Mutating a minibinder against a nuclear transport factor 2 family protein

The target is a nuclear transport factor 2 family protein from a Chloroflexota bacterium. Its binding site combines an exposed strand edge with a hydrophobic patch bordered by charged residues.

Target sequence: MPLTVADRLEILELLGRYAHAIDSGDGEAYADCFTDDGVIELRRAGLHVQGREALIEFARGDHARSGAARHMTNSPIIEGDGDEATMRVYLLRLYQDRSRDGERGIGPVGLYHDTLRRVGGRWRFAYREVFVDPQR

Starting binder, 66 residues: FRIDIKGYASFDYFLDQAAEEFGRAMSAADEEERRELEEGMEEFIEYFGFSDEEAEAFREKARRAQ

In silico complex, binder last:
């Protein structure tokens, strides 16, 4: 069964909930964006975060270090059927690092490749792979 | 190669341990694997938004762990 308009809008809202959660260090809201066994991974860097406790700690720690970061996502491509979907979306991460004398910076530029599942009537990330563009 | 976040250590401690994990992995790697690990380490540094000073300290710690 094809994804409905409501499914697509809910997945777009999930991108927003993700960004607000990680940018505020709200570890529980961040983990709520994922399935219970959900994963975010940066394979070439060896980073692997799986499950609720790890996701909570990741979001809290990232915020405590980064301060006023903003995860800006755009240009999503969403495909799916029934209770399963995939997404590709661009990432631009902006932050002001208060520990670096107020220098404002652009962090990783790249994209996400996502697998999503609808569980308990809500779409969640089952797997999010991060790709960081190389610097030149 | 994989570095897991654990729920019991501070995030800064996790970042420090990651440098040692890269160093240990590089010391066991052949030349092709080492190049891949070096690229992965630079992606790690970029992903977490290290300053130039932090990045050099991270690289130095990885070198010492080799």

At the start, the binder's opening loop pairs with the target's strand at Gly46 and His48. Its second helix covers the patch formed by target Leu42, Leu47, Phe58, Val130 and Val132. None of these binders has been made or tested, so all structures and outcomes are computed predictions. Each step mutates the incumbent, the best design so far.

Step 1 changes glycine 7 to aspartate, at a loop position that grazes target Glu57. The mutation is predicted to spare affinity, and the incumbent stays. Asp7 has no steady contact. Binder Asp4 and Phe11 gain contacts with target His48 and Glu57, respectively, without evident benefit.

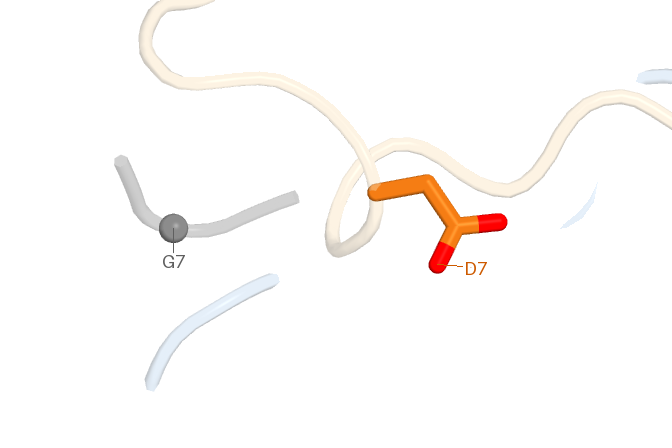
Glycine 7 to aspartate, with the old binder laid onto the new pose: old is gray, new is orange, and target residues, otherwise blue, are too distant to draw. Dashes in these pictures mark polar contacts in a single prediction; the text follows the consensus of the predictions, so the two can differ.

Step 2 changes alanine 9 to leucine, where the loop also brushes target Glu57. This renders the binder neither more nor less potent in the prediction, and is set aside. Leu9 finds no lasting partner, so its added hydrophobic surface probably goes unused.

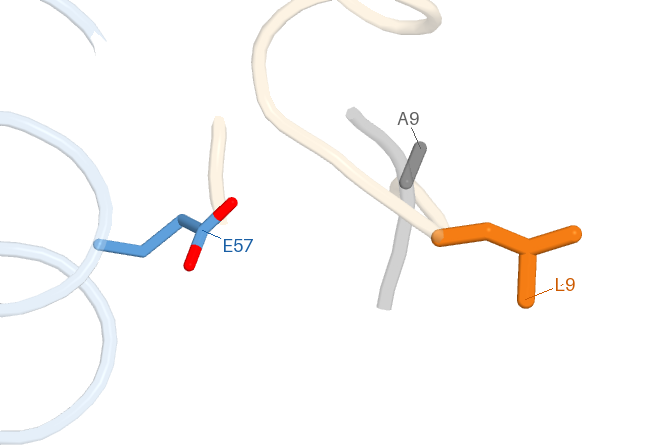
Alanine 9 to leucine, with target Glu57.

Step 3 changes phenylalanine 1 to histidine, replacing a ring that rests on target Gly46. The predicted outcome is little change in affinity, so Phe1 stays. His1 only skims target Ala45 and Gly46, while binder Ser51 and Asp52 gain contacts around target Ser99. Either the terminal ring matters little or these shifts cancel.

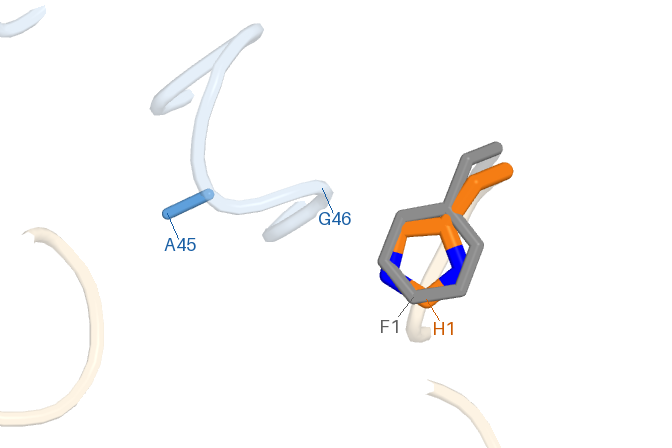
Phenylalanine 1 to histidine, with target Ala45 and Gly46.

Step 4 changes arginine 2 to tyrosine. The arginine lies against target His48 and hydrogen-bonds to it. The mutation compromises predicted affinity and is dropped. Tyr2 contacts target Gly46 and His48 without that bond, suggesting that a flexible polar chain suits this strand edge better than a rigid ring.

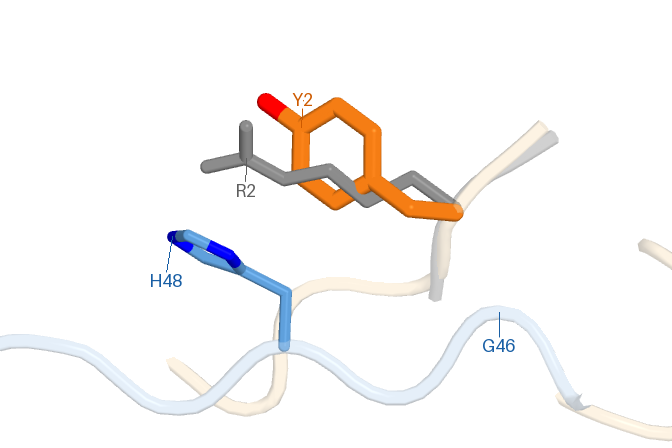
Arginine 2 to tyrosine, with target Gly46 and His48.

Step 5 changes glycine 7 to methionine, again on the fringe of target Glu57. The modelled binder is about equally potent, and Gly7 remains. Like aspartate, methionine makes no stable contact, so side chains here probably have little to reach.

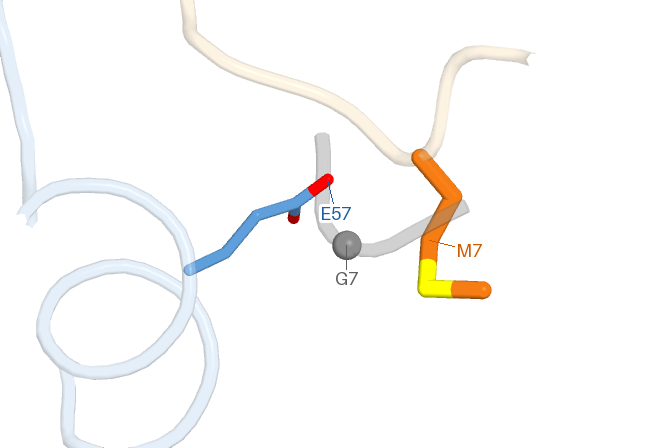
Glycine 7 to methionine, with target Glu57.

Step 6 combines isoleucine 3 to glutamine with tyrosine 8 to histidine. Ile3 forms backbone hydrogen bonds with target Gly46 and His48, while Tyr8 grazes target Glu57. The predicted outcome is a loss of affinity, and both are discarded. The binder cannot be placed reliably, so contacts offer no explanation and neither mutation can be blamed alone.

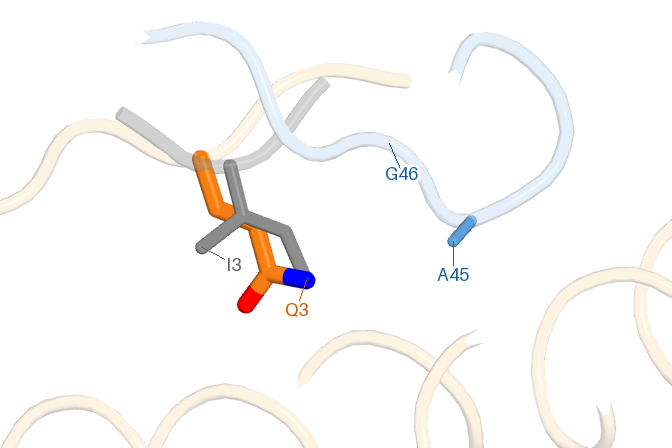
Isoleucine 3 to glutamine, with target Ala45 and Gly46.

Step 7 changes alanine 9 to glutamate, where the alanine lightly touches target Glu57. The mutation is expected to spare affinity and is not kept. Glu9 has no steady partner, and binder Arg2 and Ile3 lose their hydrogen bonds to target His48. Those bonds may therefore be dispensable, which cautions against explaining step 4 by a lost bond alone.

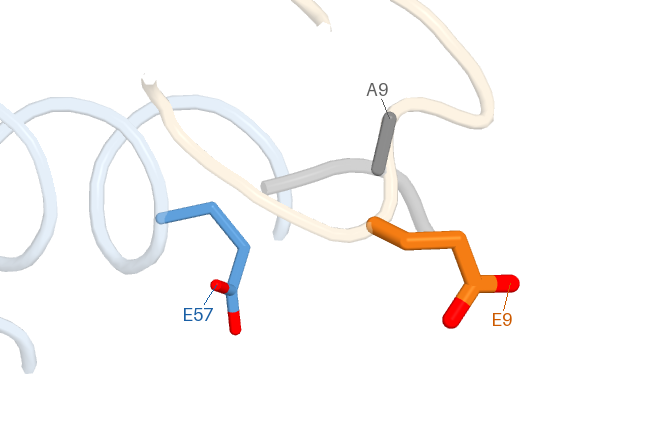
Alanine 9 to glutamate, with target Glu57.

Step 8 changes tyrosine 47 to phenylalanine in the second helix. The tyrosine sits on the hydrophobic patch, with its backbone hydrogen-bonded to target Arg93. This renders the binder more potent in the prediction, making it the incumbent. Phe47 keeps the same packing partners, though the backbone bond is absent from this model. Removing the hydroxyl probably avoids the cost of burying a polar group among nonpolar side chains.

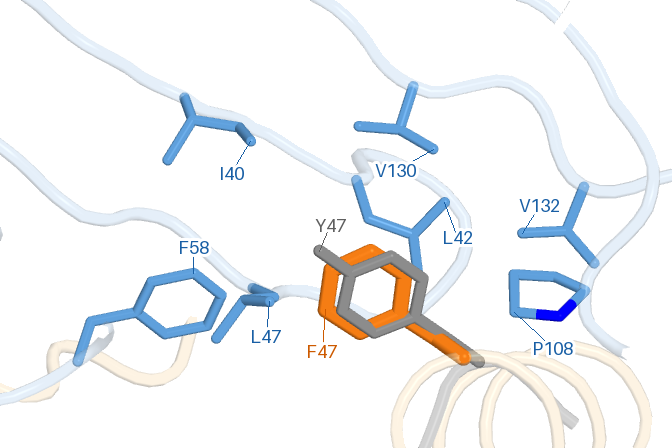
Tyrosine 47 to phenylalanine, with target Leu42, Leu47, Phe58, Val130 and Val132 among its neighbors.

Step 9 changes glutamate 46 to alanine in the same helix. The glutamate contacts target Pro108, Val132 and Gln135, hydrogen-bonding to the last. Predicted affinity is essentially unchanged, and Glu46 stays. Ala46 scarcely reaches those residues, so the glutamate's contacts may only just repay the cost of shedding its water.

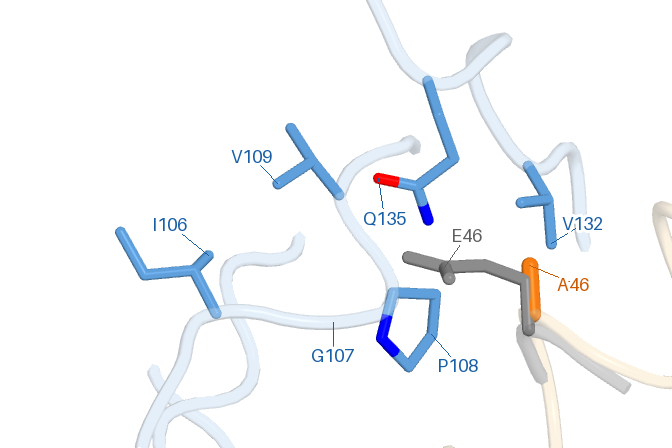
Glutamate 46 to alanine, with target Gly107, Pro108, Val132 and Gln135.

Step 10 changes phenylalanine 48 to tyrosine. This second-helix residue lies against target Leu47 and Phe58, and its backbone bonds to target Arg65. The mutation is predicted to compromise affinity and is dropped. Tyr48 loses the Phe58 contact while keeping the others, and binder Phe11 separates from target Phe58 and Asp62. As at binder position 47, a hydroxyl seems poorly suited to the patch.

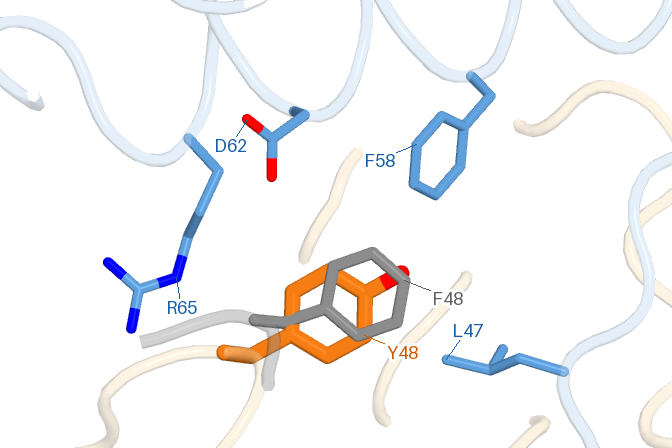
Phenylalanine 48 to tyrosine, with target Leu47, Phe58, Asp62 and Arg65.

Step 11 changes phenylalanine 14 to tryptophan, where the first helix meets target Leu47. This leaves computed potency about the same, and the incumbent holds. Trp14 touches the same leucine, so the larger ring apparently fits but adds little.

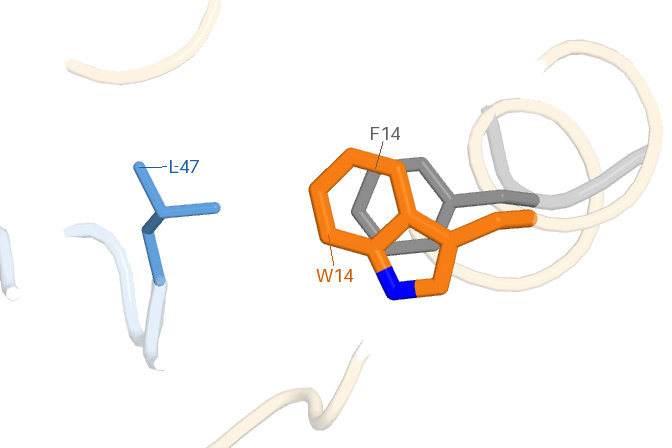
Phenylalanine 14 to tryptophan, with target Leu47.

Step 12 changes aspartate 4 to glutamate, at a loop position just within reach of target His48. The predicted outcome is a gain of affinity, and Glu4 joins the incumbent. It rests against that histidine, while binder Ile5 contacts target Glu57 and the backbones of binder Gly7 and Tyr8 hydrogen-bond to the same glutamate. The extra methylene may help the loop settle, although binder Arg2 loses its hydrogen bond and binder Phe14 its packing.

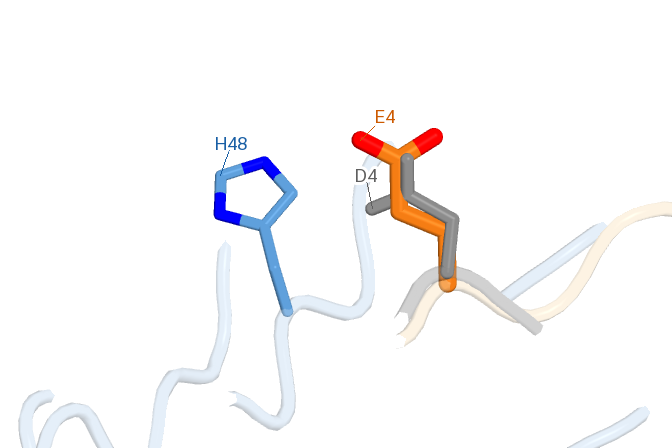
Aspartate 4 to glutamate, with target His48.

Step 13 changes isoleucine 3 to phenylalanine, where the backbone pairs with target Gly46 and His48. The mutation compromises modelled affinity, so Ile3 stays. Phe3 preserves the pairing and leans on target Gly46, but binder Ile5, Gly7 and Tyr8 lose their hold on target Glu57. Isoleucine, which branches near the backbone and favors extended conformations, may better support the loop's shape.

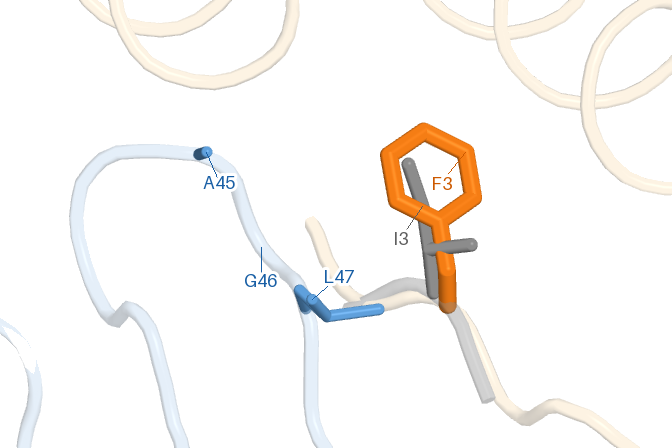
Isoleucine 3 to phenylalanine, with target Ala45, Gly46 and Leu47.

Step 14 combines glutamine 17 to aspartate, in the first helix, with serine 51 to threonine, in the loop after the second. Neither old residue steadily touches the target. The pair renders the binder more potent in the prediction, and both are carried forward. Asp17 makes no steady contact, Thr51 meets target Ser99, and binder Ile3 gains packing against target Leu47. Threonine's added methyl is a plausible contributor, but the two effects cannot be separated.

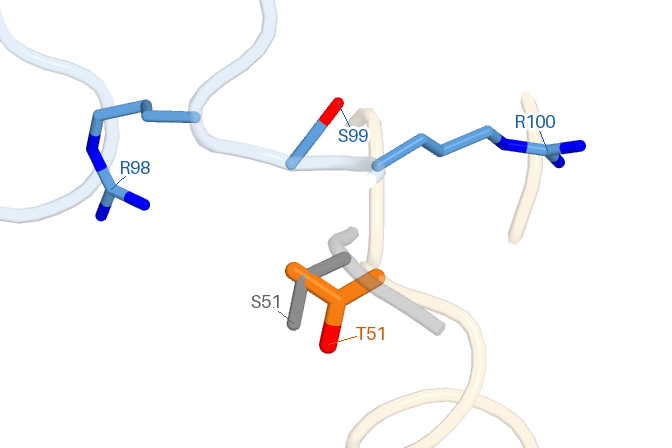
Serine 51 to threonine, with target Arg98, Ser99 and Arg100.

Step 15 combines phenylalanine 22 to tyrosine with phenylalanine 50 to glutamine. Phe22 brushes target Ala45 from the first helix, and loop residue Phe50 rests on target Arg65. The prediction is no appreciable change in affinity, and neither is kept. Tyr22 hydrogen-bonds to the backbone of target Ala45, Gln50 lacks a steady contact, and binder Glu43 loses its salt bridge to target Arg44. Gains and losses may offset each other.

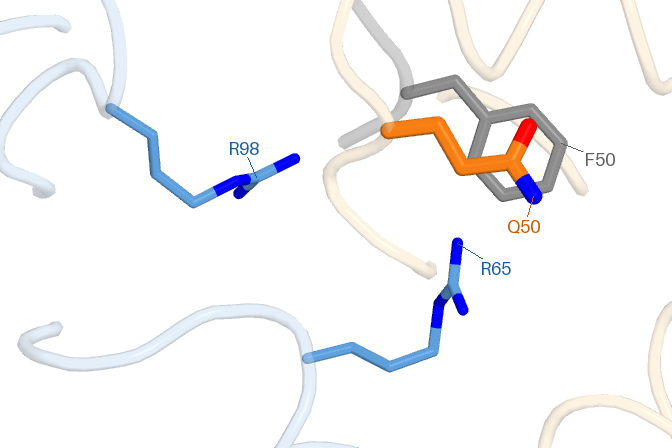
Phenylalanine 50 to glutamine, with target Arg65 and Arg98.

Step 16 changes tyrosine 8 to proline, where the loop backbone hydrogen-bonds to target Glu57. The mutation severely compromises predicted affinity and is discarded. Pro8 only grazes target Glu53 and Glu57, and binder Ile5 and Gly7 lose their contacts with the latter. Proline has no amide hydrogen to donate and restricts backbone geometry, which probably disrupts this stretch of loop.

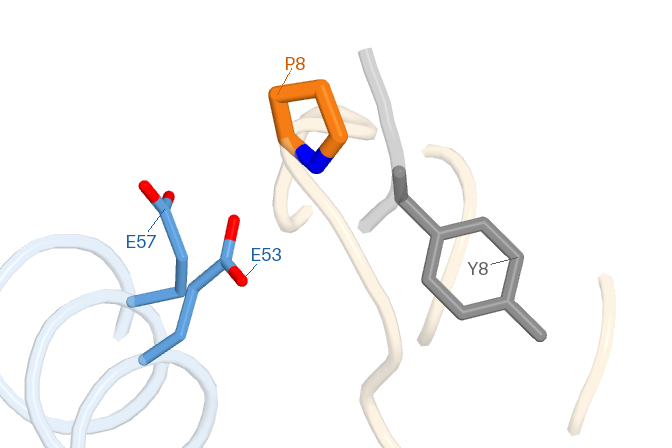
Tyrosine 8 to proline, with target Glu53 and Glu57 and the old binder laid onto the new pose.

Step 17 changes aspartate 52 to arginine, at a third-helix position without steady target contact. This renders the modelled binder more potent, and it becomes the incumbent. Arg52 merely brushes target Ser99, but the backbone of binder Gly49 gains a hydrogen bond to target Arg100. The benefit may be indirect, through altered charge or loop placement.

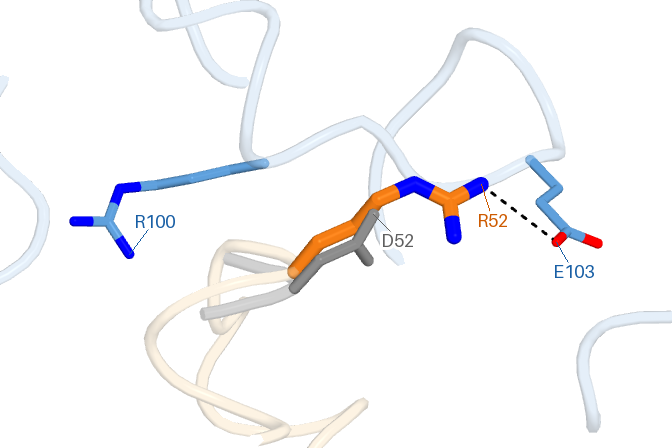
Aspartate 52 to arginine, with target Arg100 and Glu103.

The best design carries Glu4, Asp17, Phe47, Thr51 and Arg52. It is predicted to bind far better than the starting binder, with a confidently modelled interface.

Final sequence: FRIEIKGYASFDYFLDDAAEEFGRAMSAADEEERRELEEGMEEFIEFFGFTREEAEAFREKARRAQ

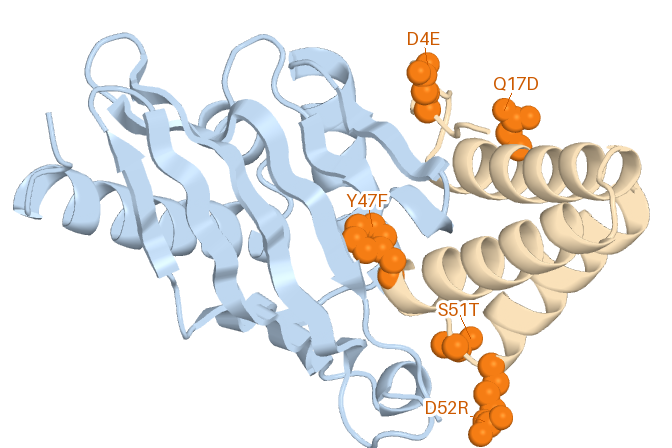
The final complex, with the target pale blue, the binder pale orange and the mutated side chains as orange spheres.

The predictions favor phenylalanines at binder positions 47 and 48 on the target's hydrophobic patch, with binder Ile5 and Phe11 also covering target Phe58. In the binder's opening loop, they favor arginine at 2, isoleucine at 3 and glutamate at 4 along the strand edge, and a backbone at 7 and 8 able to bond to target Glu57. Near target Ser99 and Arg100, they favor binder Arg52 and Thr51, the latter assessed only alongside Asp17. They argue against tyrosine on the patch, the aromatic replacements tried at binder positions 2 and 3, and especially proline at 8, while larger side chains at 7, 9 and 14 bring no predicted gain.